# Sequence changes in an antibody Fv against an IS110 family transposase

The target is a bacterial IS110 family transposase; the sequence used may be only one of its domains.

Target sequence: MFFVGIDIGKNNHVASMMDETGKVVFKAFSFPNTFDGGNALFSKLTSYSSNTDDFEIGMEATGHYWLSVYSFLF

Starting antibody, heavy and light variable domains: VH: EVQLVESGGGLVQPGGSLRLSCAASGFSLSFFDIHWVRQAPGKGLEWVASISASGDRISYADSVKGRFTISADTSKNTAYLQMNSLRAEDTAVYYCARELVYYDYRRRELRKKFDYWGQGTLVTVSS VL: DIQMTQSPSSLSASVGDRVTITCRASQSVYNLLAWYQQKPGKAPKLLIYSASTLQSGVPSRFSGSRSGTDFTLTISSLQPEDFATYYCQQLFSYPFTFGQGTKVEIK

The two are predicted to dock like this:
């Protein structure tokens, strides 16, 4: 199980991931609020596992910016 | 308009080295995984190596580990395959391909495809 | 490594025939399975991804299906331009292995 935290910005987002023991797997991965940015995030996540049940994704957003991220993540 | 162009193939002696290039256009290499796939004459397709969009996740087939190195230069929008200690069985057409990865929210499933391929570059390892 | 066992290795069929090619994964790959067509001297062309999704621009006579670890590519009515070699590929875990290919020859 991996825990992904995404800090939602206006034009860019920042992702970090840790494992079940709390060990940081990666930190401060920046990606733009675009289809290409979403692909970069999913490319990085799936390099660890292609089973989506292995991920729990939490997002922290201000205002309506998460709707754009939600559109290509979900 | 998305295009991948391989280059750098040629004739090389066993034990020699060669560097292949995969020049990308119509998209940025910093957002997509790049894969190398090879095909020996008259044989099937063999996955060789990949580099993640972020550049930090790299995988190799066992047949090439320790001899081949995949890399990317985002300023040139180009991926590379450095091939060392070449053997006759490395003789093949080498393709690069782009991997698309996304989540289909309506089907609730992860989706992947190699949507664009180059035309290949021939590597011949022969004495 | 996940082995992809593809069958048959070759087949001959007439224009209009229904053609079926199978691919079996040695363990679950979920729906992360693609089918390719390759003509001599050309790069592989994506036909089907995610086991059953038709790639844009591919004729609807091509279809894919999954039953557990068994995957099927079907050509409902074979056309002269379908003479080619077909490959499956799993995209679940590295290395992203291919089946050995199926050569389709038109009688």
């Amino acid at each position: 199980m991996f825990f992904v935290g995404i800090d939602i910005g206006k034009n860019n987002h920042v992702a970090s991931m840790m494992d079940e023991t709390g060990k940081v797997v990666f930190k401060a991965f920046s990606f733009p609020n675009t289809f290409d940015g979403g692909n970069a995030l999913f490319s990085k996540l799936t390099s660890y596992s292609s089973n989506t049940d292995d991920f729990e994704i939490g997002m922290e957003a201000t205002g309506h910016y998460w709707l754009s991220v939600y559109s290509f993540l979900f | 308009e998305v295009q991948l162009v391989e280059s750098g193939g040629g004739l090389v002696q066993p034990g020699g080295s060669l560097r292949l290039s995969c020049a990308a256009s119509g998209f940025s290499l910093s957002f997509f995984d790049i894969h190398w796939v090879r095909q020996a004459p008259g044989k099937g397709l063999e996955w060789v190596a990949s580099i993640s969009a972020s550049g930090d996740r790299i995988s190799y087939a066992d047949s090439v580990k320790g001899r081949f190195t995949i890399s990317a230069d985002t300023s040139k929008n180009t991926a590379y395959l450095q091939m060392n200690s070449l053997r006759a069985e490395d003789t093949a057409v080498y393709y690069c391909a782009r991997e698309l990865v996304y989540y289909d929210y309506r089907r609730r499933e992860l989706r992947k495809k190699f949507d664009y391929w180059g035309q290949g570059t021939l590597v011949t390892v022969s004495s | 490594d996940i082995q992809m066992t593809q069958s048959p290795s070759s087949l001959s069929a007439s224009v209009g025939d229904r053609v079926t090619i199978t691919c079996r994964a040695s363990q679950s790959v979920y729906n992360l399975l693609a089918w390719y067509q390759q003509k001599p001297g050309k790069a592989p062309k994506l036909l089907i991804y995610s086991a059953s999704t038709l790639q844009s621009g591919v004729p609807s006579r091509f279809s894919g299906s999954r039953s557990g670890t068994d995957f099927t590519l079907t050509i409902s009515s074979l056309q002269p331009e379908d003479f080619a070699t077909y490959y499956c590929q799993q995209l679940f875990s590295y290395p992203f292995t291919f089946g050995q290919g199926t050569k389709v020859e038109i009688k």

Every effect reported here rests on an interface score from a structure prediction model, and the structures are modelled as well; nothing was measured. Antibody residues carry the prefix heavy or light and are numbered sequentially along each chain.

## Round 1: heavy Phe32 to Ile, heavy Leu110 to Val, light Phe92 to Pro

Changing heavy Phe32 to Ile, heavy Leu110 to Val and light Phe92 to Pro together was predicted to be strongly deleterious, and the starting design was kept. In that design, heavy Phe32 (CDR-H1) lay against target Asp36 and Asn39, and heavy Leu110 (CDR-H3) against target Thr46 and Ser50. Light Phe92 (CDR-L3) packed against target Ser50 and hydrogen-bonded to it through its own backbone. The variant had no reliable modelled placement, so its contacts cannot be compared. Proline restricts the backbone, which may have disturbed the light-chain hydrogen bond, but the three changes were not separated.

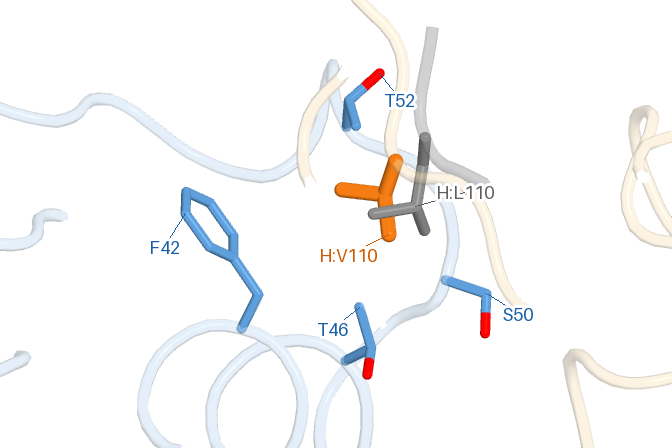
Close-up of heavy Leu110 to Val, with the old side chain in gray, the new one in orange and target residues Phe42, Thr46, Ser50 and Thr52 in blue. Dashes in these pictures mark polar contacts in a single prediction; the description keeps to bonds found in a majority of the models.

## Round 2: heavy Ser54 to Asp, heavy Arg57 to Ile

The pair heavy Ser54 to Asp and heavy Arg57 to Ile, both in CDR-H2, was predicted to be beneficial and became the best design so far. Heavy Ser54 had made only marginal contact with target Phe29 and Lys44; Asp54 packed against Phe29 and formed a salt bridge with Lys44, which heavy Asp56 already engaged. Heavy Arg57 had hydrogen-bonded to target Ser47, including its backbone. Ile57 gave that up but still packed against Ser47 and Tyr48. Elsewhere, heavy Leu100 gained packing on target Asn39, heavy Val101 gained packing on Ser43, and heavy Tyr105 gained a hydrogen bond to Tyr70. The extra negative charge beside Lys44 probably helped, though the two changes were tested only together.

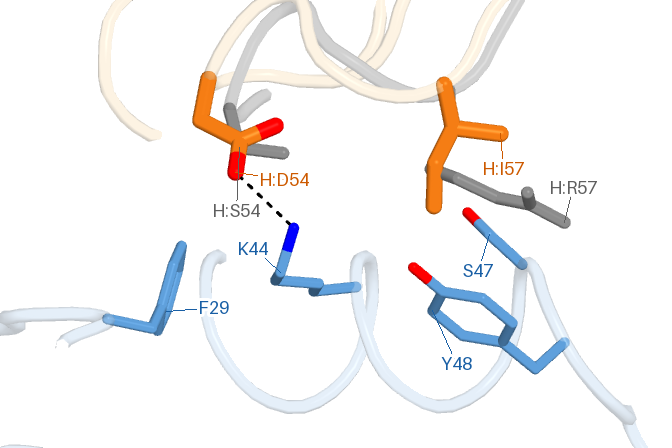
Close-up of heavy Arg57 to Ile and heavy Ser54 to Asp, with target residues Phe29, Lys44, Ser47 and Tyr48.

## Round 3: heavy Asp56 to Arg, heavy Tyr103 to Thr, light Tyr94 to Ile

Heavy Asp56 to Arg, heavy Tyr103 to Thr and light Tyr94 to Ile were together predicted to be strongly deleterious, so none was carried forward. In the best design so far, heavy Asp56 held a salt bridge with target Lys44, heavy Tyr103 (CDR-H3) packed against target Phe42 and Thr52, and light Tyr94 (CDR-L3) only grazed Ser47. The model could not settle on a trustworthy arrangement for the variant. Arginine has the same charge as Lys44, so repulsion where there had been attraction is a plausible contributor. The loss of the aromatic ring at heavy 103 may also have mattered.

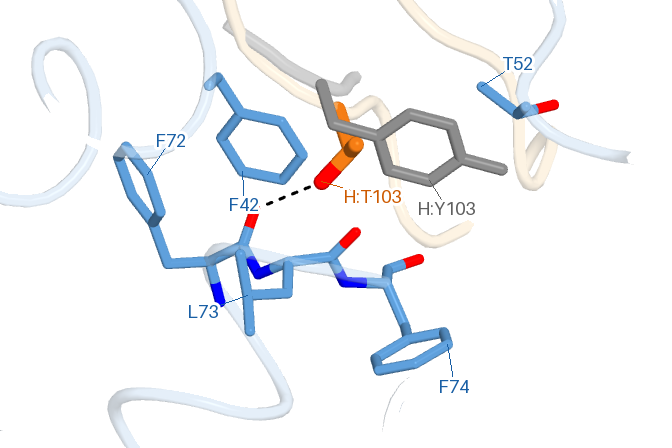
Close-up of heavy Tyr103 to Thr, with target residues Phe42, Thr52, Phe72, Leu73 and Phe74.

## Round 4: heavy Val101 to Trp, light Tyr94 to Ser

Replacing heavy Val101 with Trp and light Tyr94 with Ser was predicted to be strongly deleterious; the best design so far stayed in place. Heavy Val101, in CDR-H3, used its backbone to hydrogen-bond to target Asn39, while its small side chain packed against Phe42 and Ser43. Light Tyr94 had little contact to lose, touching Ser47 only lightly. No dependable interface was modelled for the variant. Tryptophan is far larger than valine and may not have fitted at this site, although the light-chain change was present too.

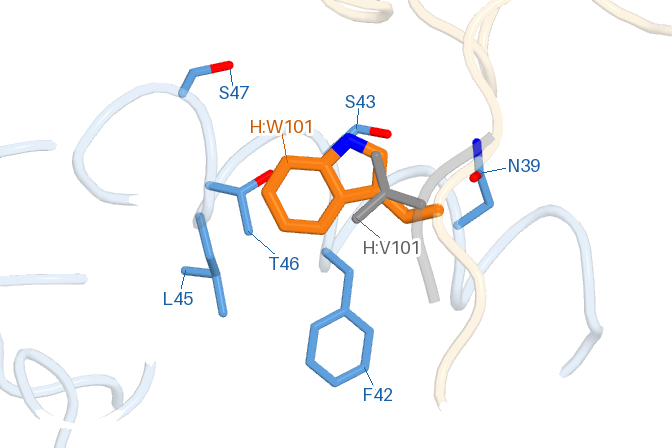
Close-up of heavy Val101 to Trp, the variant laid onto the earlier design's pose, with target residues Asn39, Phe42, Ser43, Leu45, Thr46 and Ser47.

## Round 5: heavy Phe31 to Tyr, heavy Asp56 to Gly, light Phe92 to Asp

The combination of heavy Phe31 to Tyr, heavy Asp56 to Gly and light Phe92 to Asp was predicted to be strongly deleterious and was not adopted. Before the changes, heavy Phe31 (CDR-H1) packed against target Pro32, Asp36 and Ala40, with a backbone hydrogen bond to Asn39. Heavy Asp56 paired with Lys44, and light Phe92 contacted Ser50 through both side chain and backbone. The new contacts could not be modelled with confidence. Glycine has no side chain with which to keep the Lys44 salt bridge, which may be part of the reason, but this round cannot divide the blame.

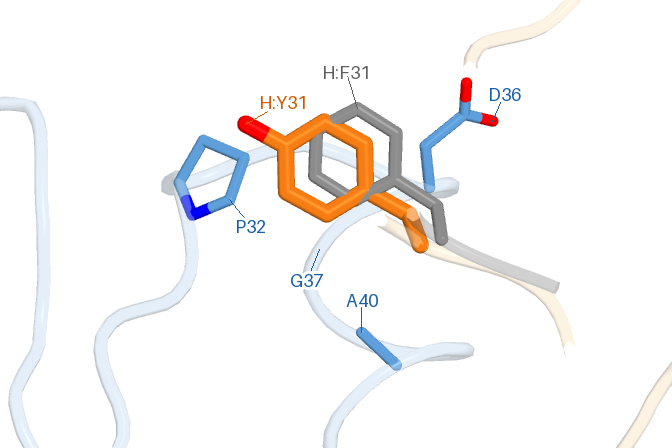
Close-up of heavy Phe31 to Tyr, with target residues Pro32, Asp36, Gly37 and Ala40.

## Round 6: heavy Phe31 to Tyr, light Phe92 to Tyr

Heavy Phe31 to Tyr with light Phe92 to Tyr was predicted to be neutral, and the best design so far was retained. Heavy Tyr31 kept the packing on target Pro32, Asp36 and Ala40 and the backbone hydrogen bond to Asn39. Light Tyr92 likewise kept its packing on Ser50 and its backbone hydrogen bond there. The one recorded loss was the hydrogen bond from heavy Tyr105 to target Tyr70. Tyrosine preserves the aromatic ring, which probably explains why both sites tolerated it. The result also suggests that heavy Tyr31 was not, by itself, the problem in the previous round.

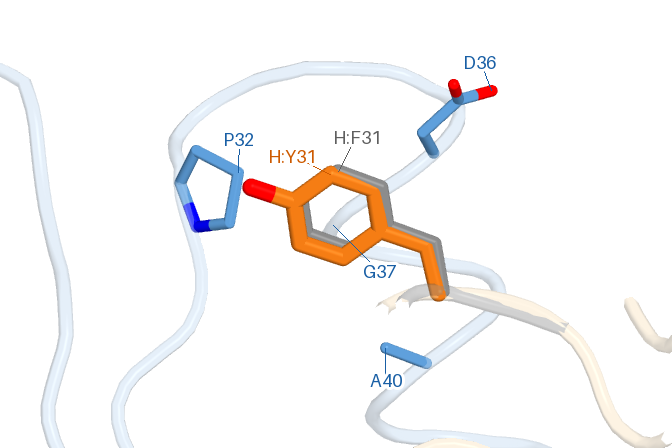
Close-up of heavy Phe31 to Tyr, with target residues Pro32, Asp36, Gly37 and Ala40.

## Round 7: heavy Phe32 to Glu, heavy Leu100 to Ile, heavy Tyr105 to Arg

Heavy Phe32 to Glu, heavy Leu100 to Ile and heavy Tyr105 to Arg were predicted to be strongly deleterious as a set, leaving the best design so far unchanged. Heavy Phe32 had packed against target Asp36 and Asn39, and heavy Leu100 (CDR-H3) against Phe35 and Asn39. Heavy Tyr105, also in CDR-H3, had packed against Tyr70 and Phe74 while hydrogen-bonding to Tyr70. The variant's interface was too uncertain to read. Glutamate would bring a negative charge close to the negative Asp36, a likely source of repulsion, but its share of the effect is unknown.

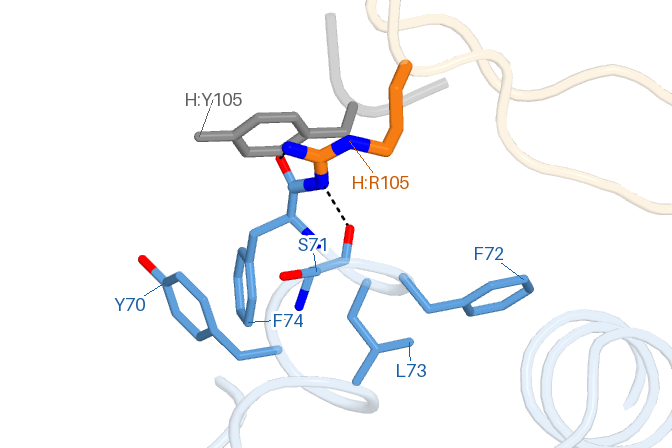
Close-up of heavy Tyr105 to Arg, with target residues Tyr70, Ser71, Phe72, Leu73 and Phe74.

## Round 8: heavy Phe32 to Arg, heavy Leu100 to Tyr

Exchanging heavy Phe32 for Arg and heavy Leu100 for Tyr was predicted to be deleterious, and the changes were dropped. Here the new contacts could be read. Heavy Arg32 formed a salt bridge with target Asp36 in place of the packing on Asp36 and Asn39. Heavy Tyr100 still packed against Phe35 and hydrogen-bonded to Asn39. However, heavy Phe31 and heavy Val101 both lost their backbone hydrogen bonds to Asn39, and heavy Tyr105 lost its hydrogen bond to Tyr70. The new polar contacts may not have compensated for these losses.

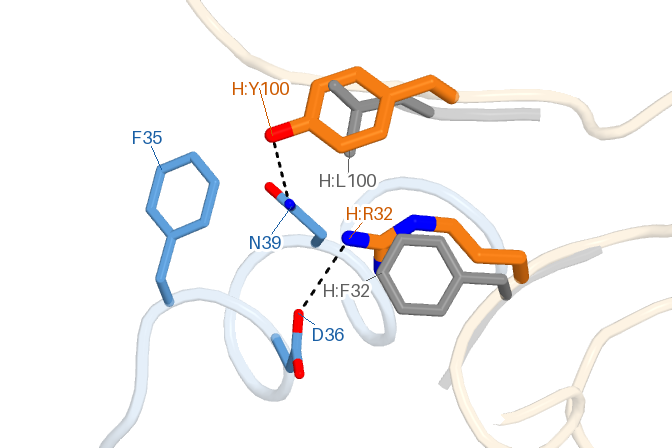
Close-up of heavy Leu100 to Tyr and heavy Phe32 to Arg, with target residues Phe35, Asp36 and Asn39.

## Round 9: heavy Phe32 to Tyr, light Tyr30 to Leu, light Phe92 to Tyr

Heavy Phe32 to Tyr, light Tyr30 to Leu and light Phe92 to Tyr were together predicted to be beneficial, and all three entered the best design so far. Heavy Tyr32 kept the packing on target Asp36 and Asn39 and added a hydrogen bond to Asp36. Light Leu30 (CDR-L1) packed against Asn51 as Tyr30 had, and light Tyr92 preserved both kinds of contact with Ser50. Heavy Leu100 lost its packing on Asn39, and heavy Tyr105 its hydrogen bond to Tyr70. Tyrosine at heavy 32 combines an aromatic ring with a polar group suited to Asp36, a reasonable but unisolated explanation for the gain.

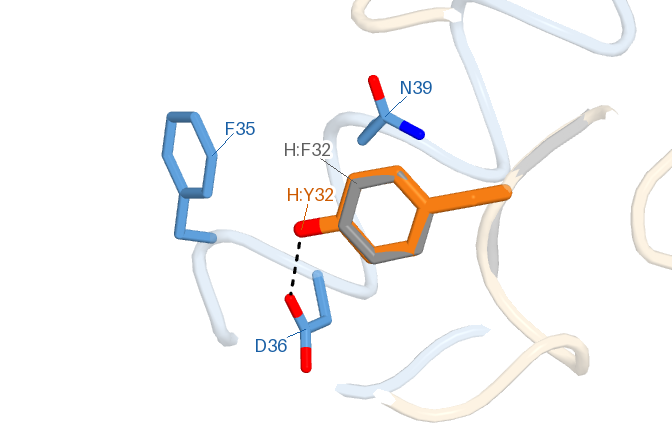
Close-up of heavy Phe32 to Tyr, with target residues Phe35, Asp36 and Asn39.

## Round 10: heavy Val101 to Tyr, light Leu91 to Ser

Heavy Val101 to Tyr plus light Leu91 to Ser was predicted to be strongly deleterious, so the best design so far stood. Heavy Val101 still supplied its backbone hydrogen bond to target Asn39 and packed against Phe42 and Ser43; light Leu91 (CDR-L3) made only slight contact with Ser50. Once more, the modelled contacts of the variant were not reliable enough to interpret. Like tryptophan before it, tyrosine is much bulkier than valine, which suggests that space at heavy 101 is limited. Both tests, however, included a light-chain change.

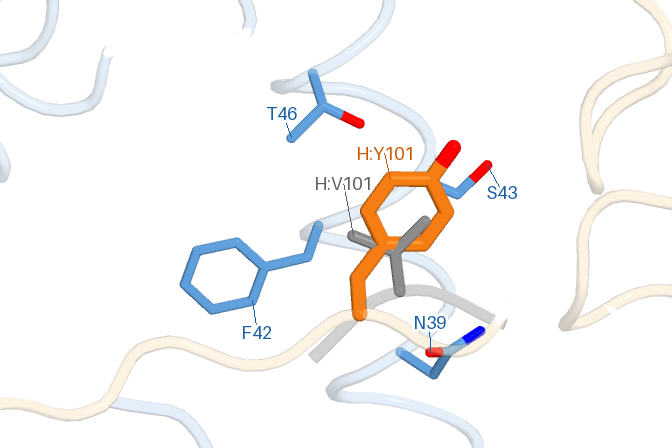
Close-up of heavy Val101 to Tyr, with target residues Asn39, Phe42, Ser43 and Thr46.

## Round 11: heavy Tyr32 to Ser, heavy Asp56 to Tyr

Heavy Tyr32 to Ser and heavy Asp56 to Tyr were predicted to be strongly deleterious in combination and were rejected. Neither new residue held a lasting contact with the target: the Tyr32 packing and hydrogen bond to Asp36 vanished, as did the Asp56 salt bridge with Lys44. Backbone hydrogen bonds from heavy Phe31 and heavy Val101 to Asn39 were lost, along with heavy Leu100 packing on Phe35. Heavy Asp33 gained a hydrogen bond to Ser43, and heavy Leu110 gained packing on Phe42. Serine's small size and tyrosine's lack of negative charge offer a plausible joint explanation.

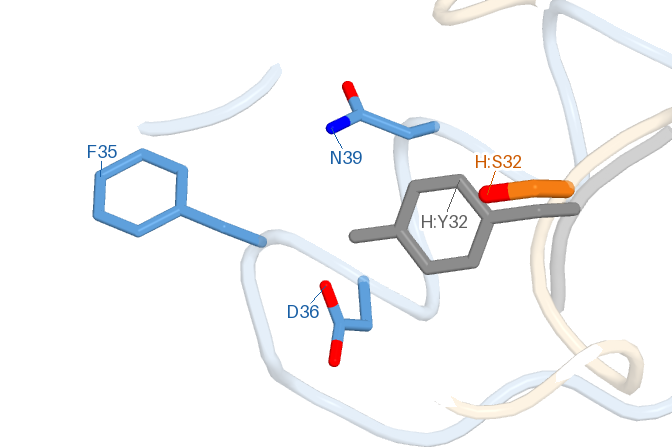
Close-up of heavy Tyr32 to Ser, with target residues Phe35, Asp36 and Asn39.

## Round 12: heavy Tyr32 to Leu, light Leu30 to Thr

Heavy Tyr32 to Leu with light Leu30 to Thr was predicted to be strongly deleterious; neither change was kept. Heavy Tyr32 had both packed against and hydrogen-bonded to target Asp36, with further packing on Asn39, while light Leu30 had packed against Asn51. The prediction offered no firm view of what replaced these contacts. Leucine has neither an aromatic ring nor a polar group to offer Asp36, which may have contributed, though the effect of light Thr30 was not tested separately.

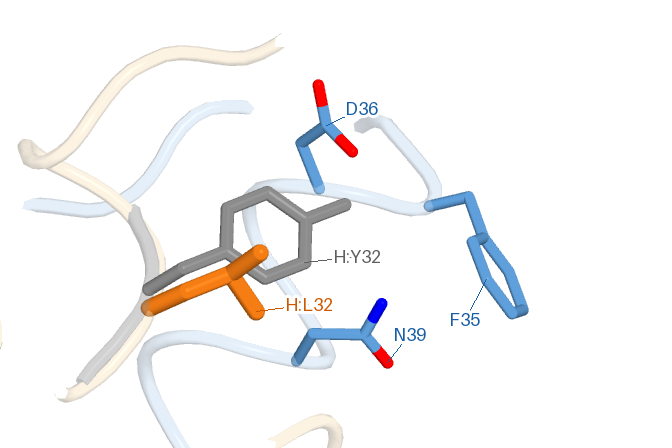
Close-up of heavy Tyr32 to Leu, with target residues Phe35, Asp36 and Asn39.

## Round 13: heavy Phe31 to Ile, heavy Tyr32 to Phe, light Leu32 to Ile

The trio heavy Phe31 to Ile, heavy Tyr32 to Phe and light Leu32 to Ile was predicted to be strongly deleterious, and the best design so far was unchanged. Heavy Ile31 packed only against target Asp36, losing Pro32, Ala40 and the backbone hydrogen bond to Asn39. Heavy Phe32 made no stable target contact. Light Ile32 (CDR-L1) gained packing on Ser50, and heavy Leu110 gained packing on Phe42 and Thr52, but heavy Leu100 lost Phe35 and heavy Val101 lost its backbone hydrogen bond to Asn39. Losing the aromatic ring at heavy 31 may have weakened this region; heavy Phe32 had been accommodated in earlier designs.

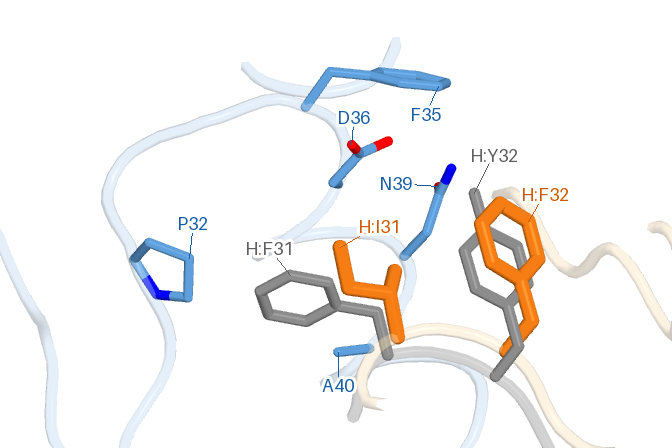
Close-up of heavy Phe31 to Ile and heavy Tyr32 to Phe, with target residues Pro32, Phe35, Asp36, Asn39 and Ala40.

## Round 14: heavy Glu99 to Leu, heavy Lys113 to Met

Heavy Glu99 to Leu and heavy Lys113 to Met, both in CDR-H3, were predicted to be beneficial as a pair and were carried forward into a new best design so far. Their direct contacts do not explain why. Residue 99 remained at the margin of target Asn39, and residue 113 had no stable target contact before or after. Elsewhere, heavy Phe31 gained a backbone-to-backbone hydrogen bond with Ala40, while light Leu30 lost its packing on Asn51. Both changes replaced a charged side chain with a hydrophobic one, but how that helped remains open.

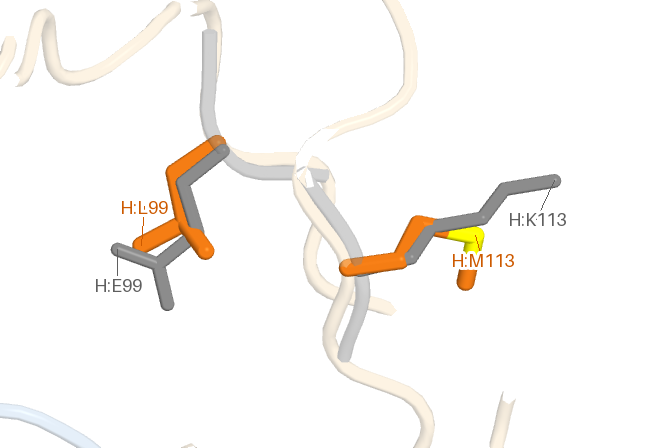
Close-up of heavy Glu99 to Leu and heavy Lys113 to Met, with no target residue close enough to be drawn.

## Round 15: heavy Phe31 to Tyr, heavy Tyr105 to Thr

Heavy Phe31 to Tyr and heavy Tyr105 to Thr were predicted to be neutral together, so the best design so far was not replaced. Heavy Tyr31 reproduced every contact of Phe31, including the backbone hydrogen bonds to target Asn39 and Ala40. Heavy Thr105 lost the packing and hydrogen bond to Tyr70 but still packed against Phe74, with its side chain hydrogen-bonding to that residue's backbone. Light Tyr94 gained packing on Ser47. Retained contact with Phe74 may have cushioned the loss of the larger tyrosine.

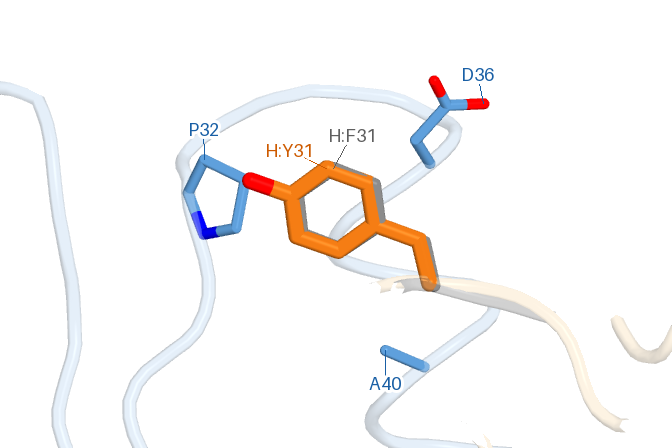
Close-up of heavy Phe31 to Tyr, with target residues Pro32, Asp36 and Ala40.

## The final design

The overall best was the design reached with heavy Leu99 and heavy Met113. It also carries heavy Tyr32, Asp54 and Ile57 and light Leu30 and Tyr92. Relative to the starting antibody, the accumulated changes were predicted to be strongly beneficial, with moderate confidence in the modelled interface.

Final antibody, heavy and light variable domains: VH: EVQLVESGGGLVQPGGSLRLSCAASGFSLSFYDIHWVRQAPGKGLEWVASISADGDIISYADSVKGRFTISADTSKNTAYLQMNSLRAEDTAVYYCARLLVYYDYRRRELRKMFDYWGQGTLVTVSS VL: DIQMTQSPSSLSASVGDRVTITCRASQSVLNLLAWYQQKPGKAPKLLIYSASTLQSGVPSRFSGSRSGTDFTLTISSLQPEDFATYYCQQLYSYPFTFGQGTKVEIK

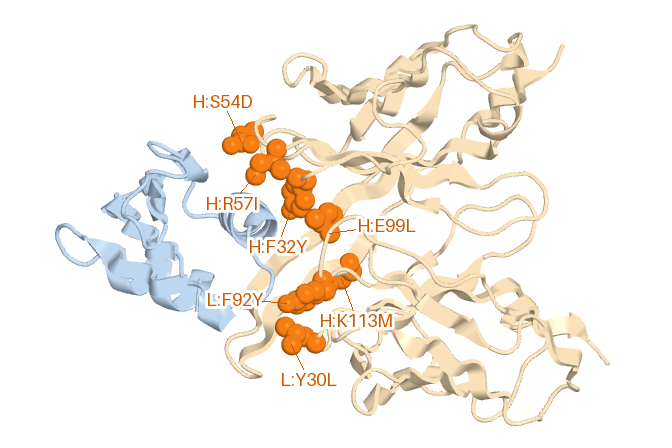
The whole final complex, with the target in pale blue, the antibody in pale orange and the side chains that differ from the start as orange spheres.

## What this target wants from a binder

The predictions favor an aromatic residue at heavy 31, where Phe and Tyr made the same contacts with target Pro32, Asp36, Asn39 and Ala40. At heavy 32, they favor Tyr, which can pack beside Asp36 and hydrogen-bond to it. Phe was workable there, but Ile, Glu, Arg, Ser and Leu all appeared in losing combinations.

Near target Lys44, negative charge is favored: Asp at heavy 54 and Asp at heavy 56. Replacing Asp56 with Arg, Gly or Tyr always accompanied a strongly deleterious result, though never alone. Next to them, heavy Ile57 sufficed for packing on Ser47 and Tyr48.

In CDR-H3, a compact residue such as Val at heavy 101 is the safer choice, because Trp and Tyr both failed in combination. Leu100 and Tyr103 supply hydrophobic and aromatic contacts to Phe35 and Phe42, respectively. Position 105 seems more flexible, since Thr was tolerated alongside heavy Tyr31. Leu99 and Met113 are favored as a pair for reasons the contacts do not reveal.

On the light chain, Phe or Tyr at position 92 suits Ser50, whereas Pro and Asp appeared only in failed sets. The main things to avoid are negative charge near Asp36, positive charge near Lys44, and bulk at heavy 101. Because most changes were tested together, these are leanings of the predictions, not isolated effects.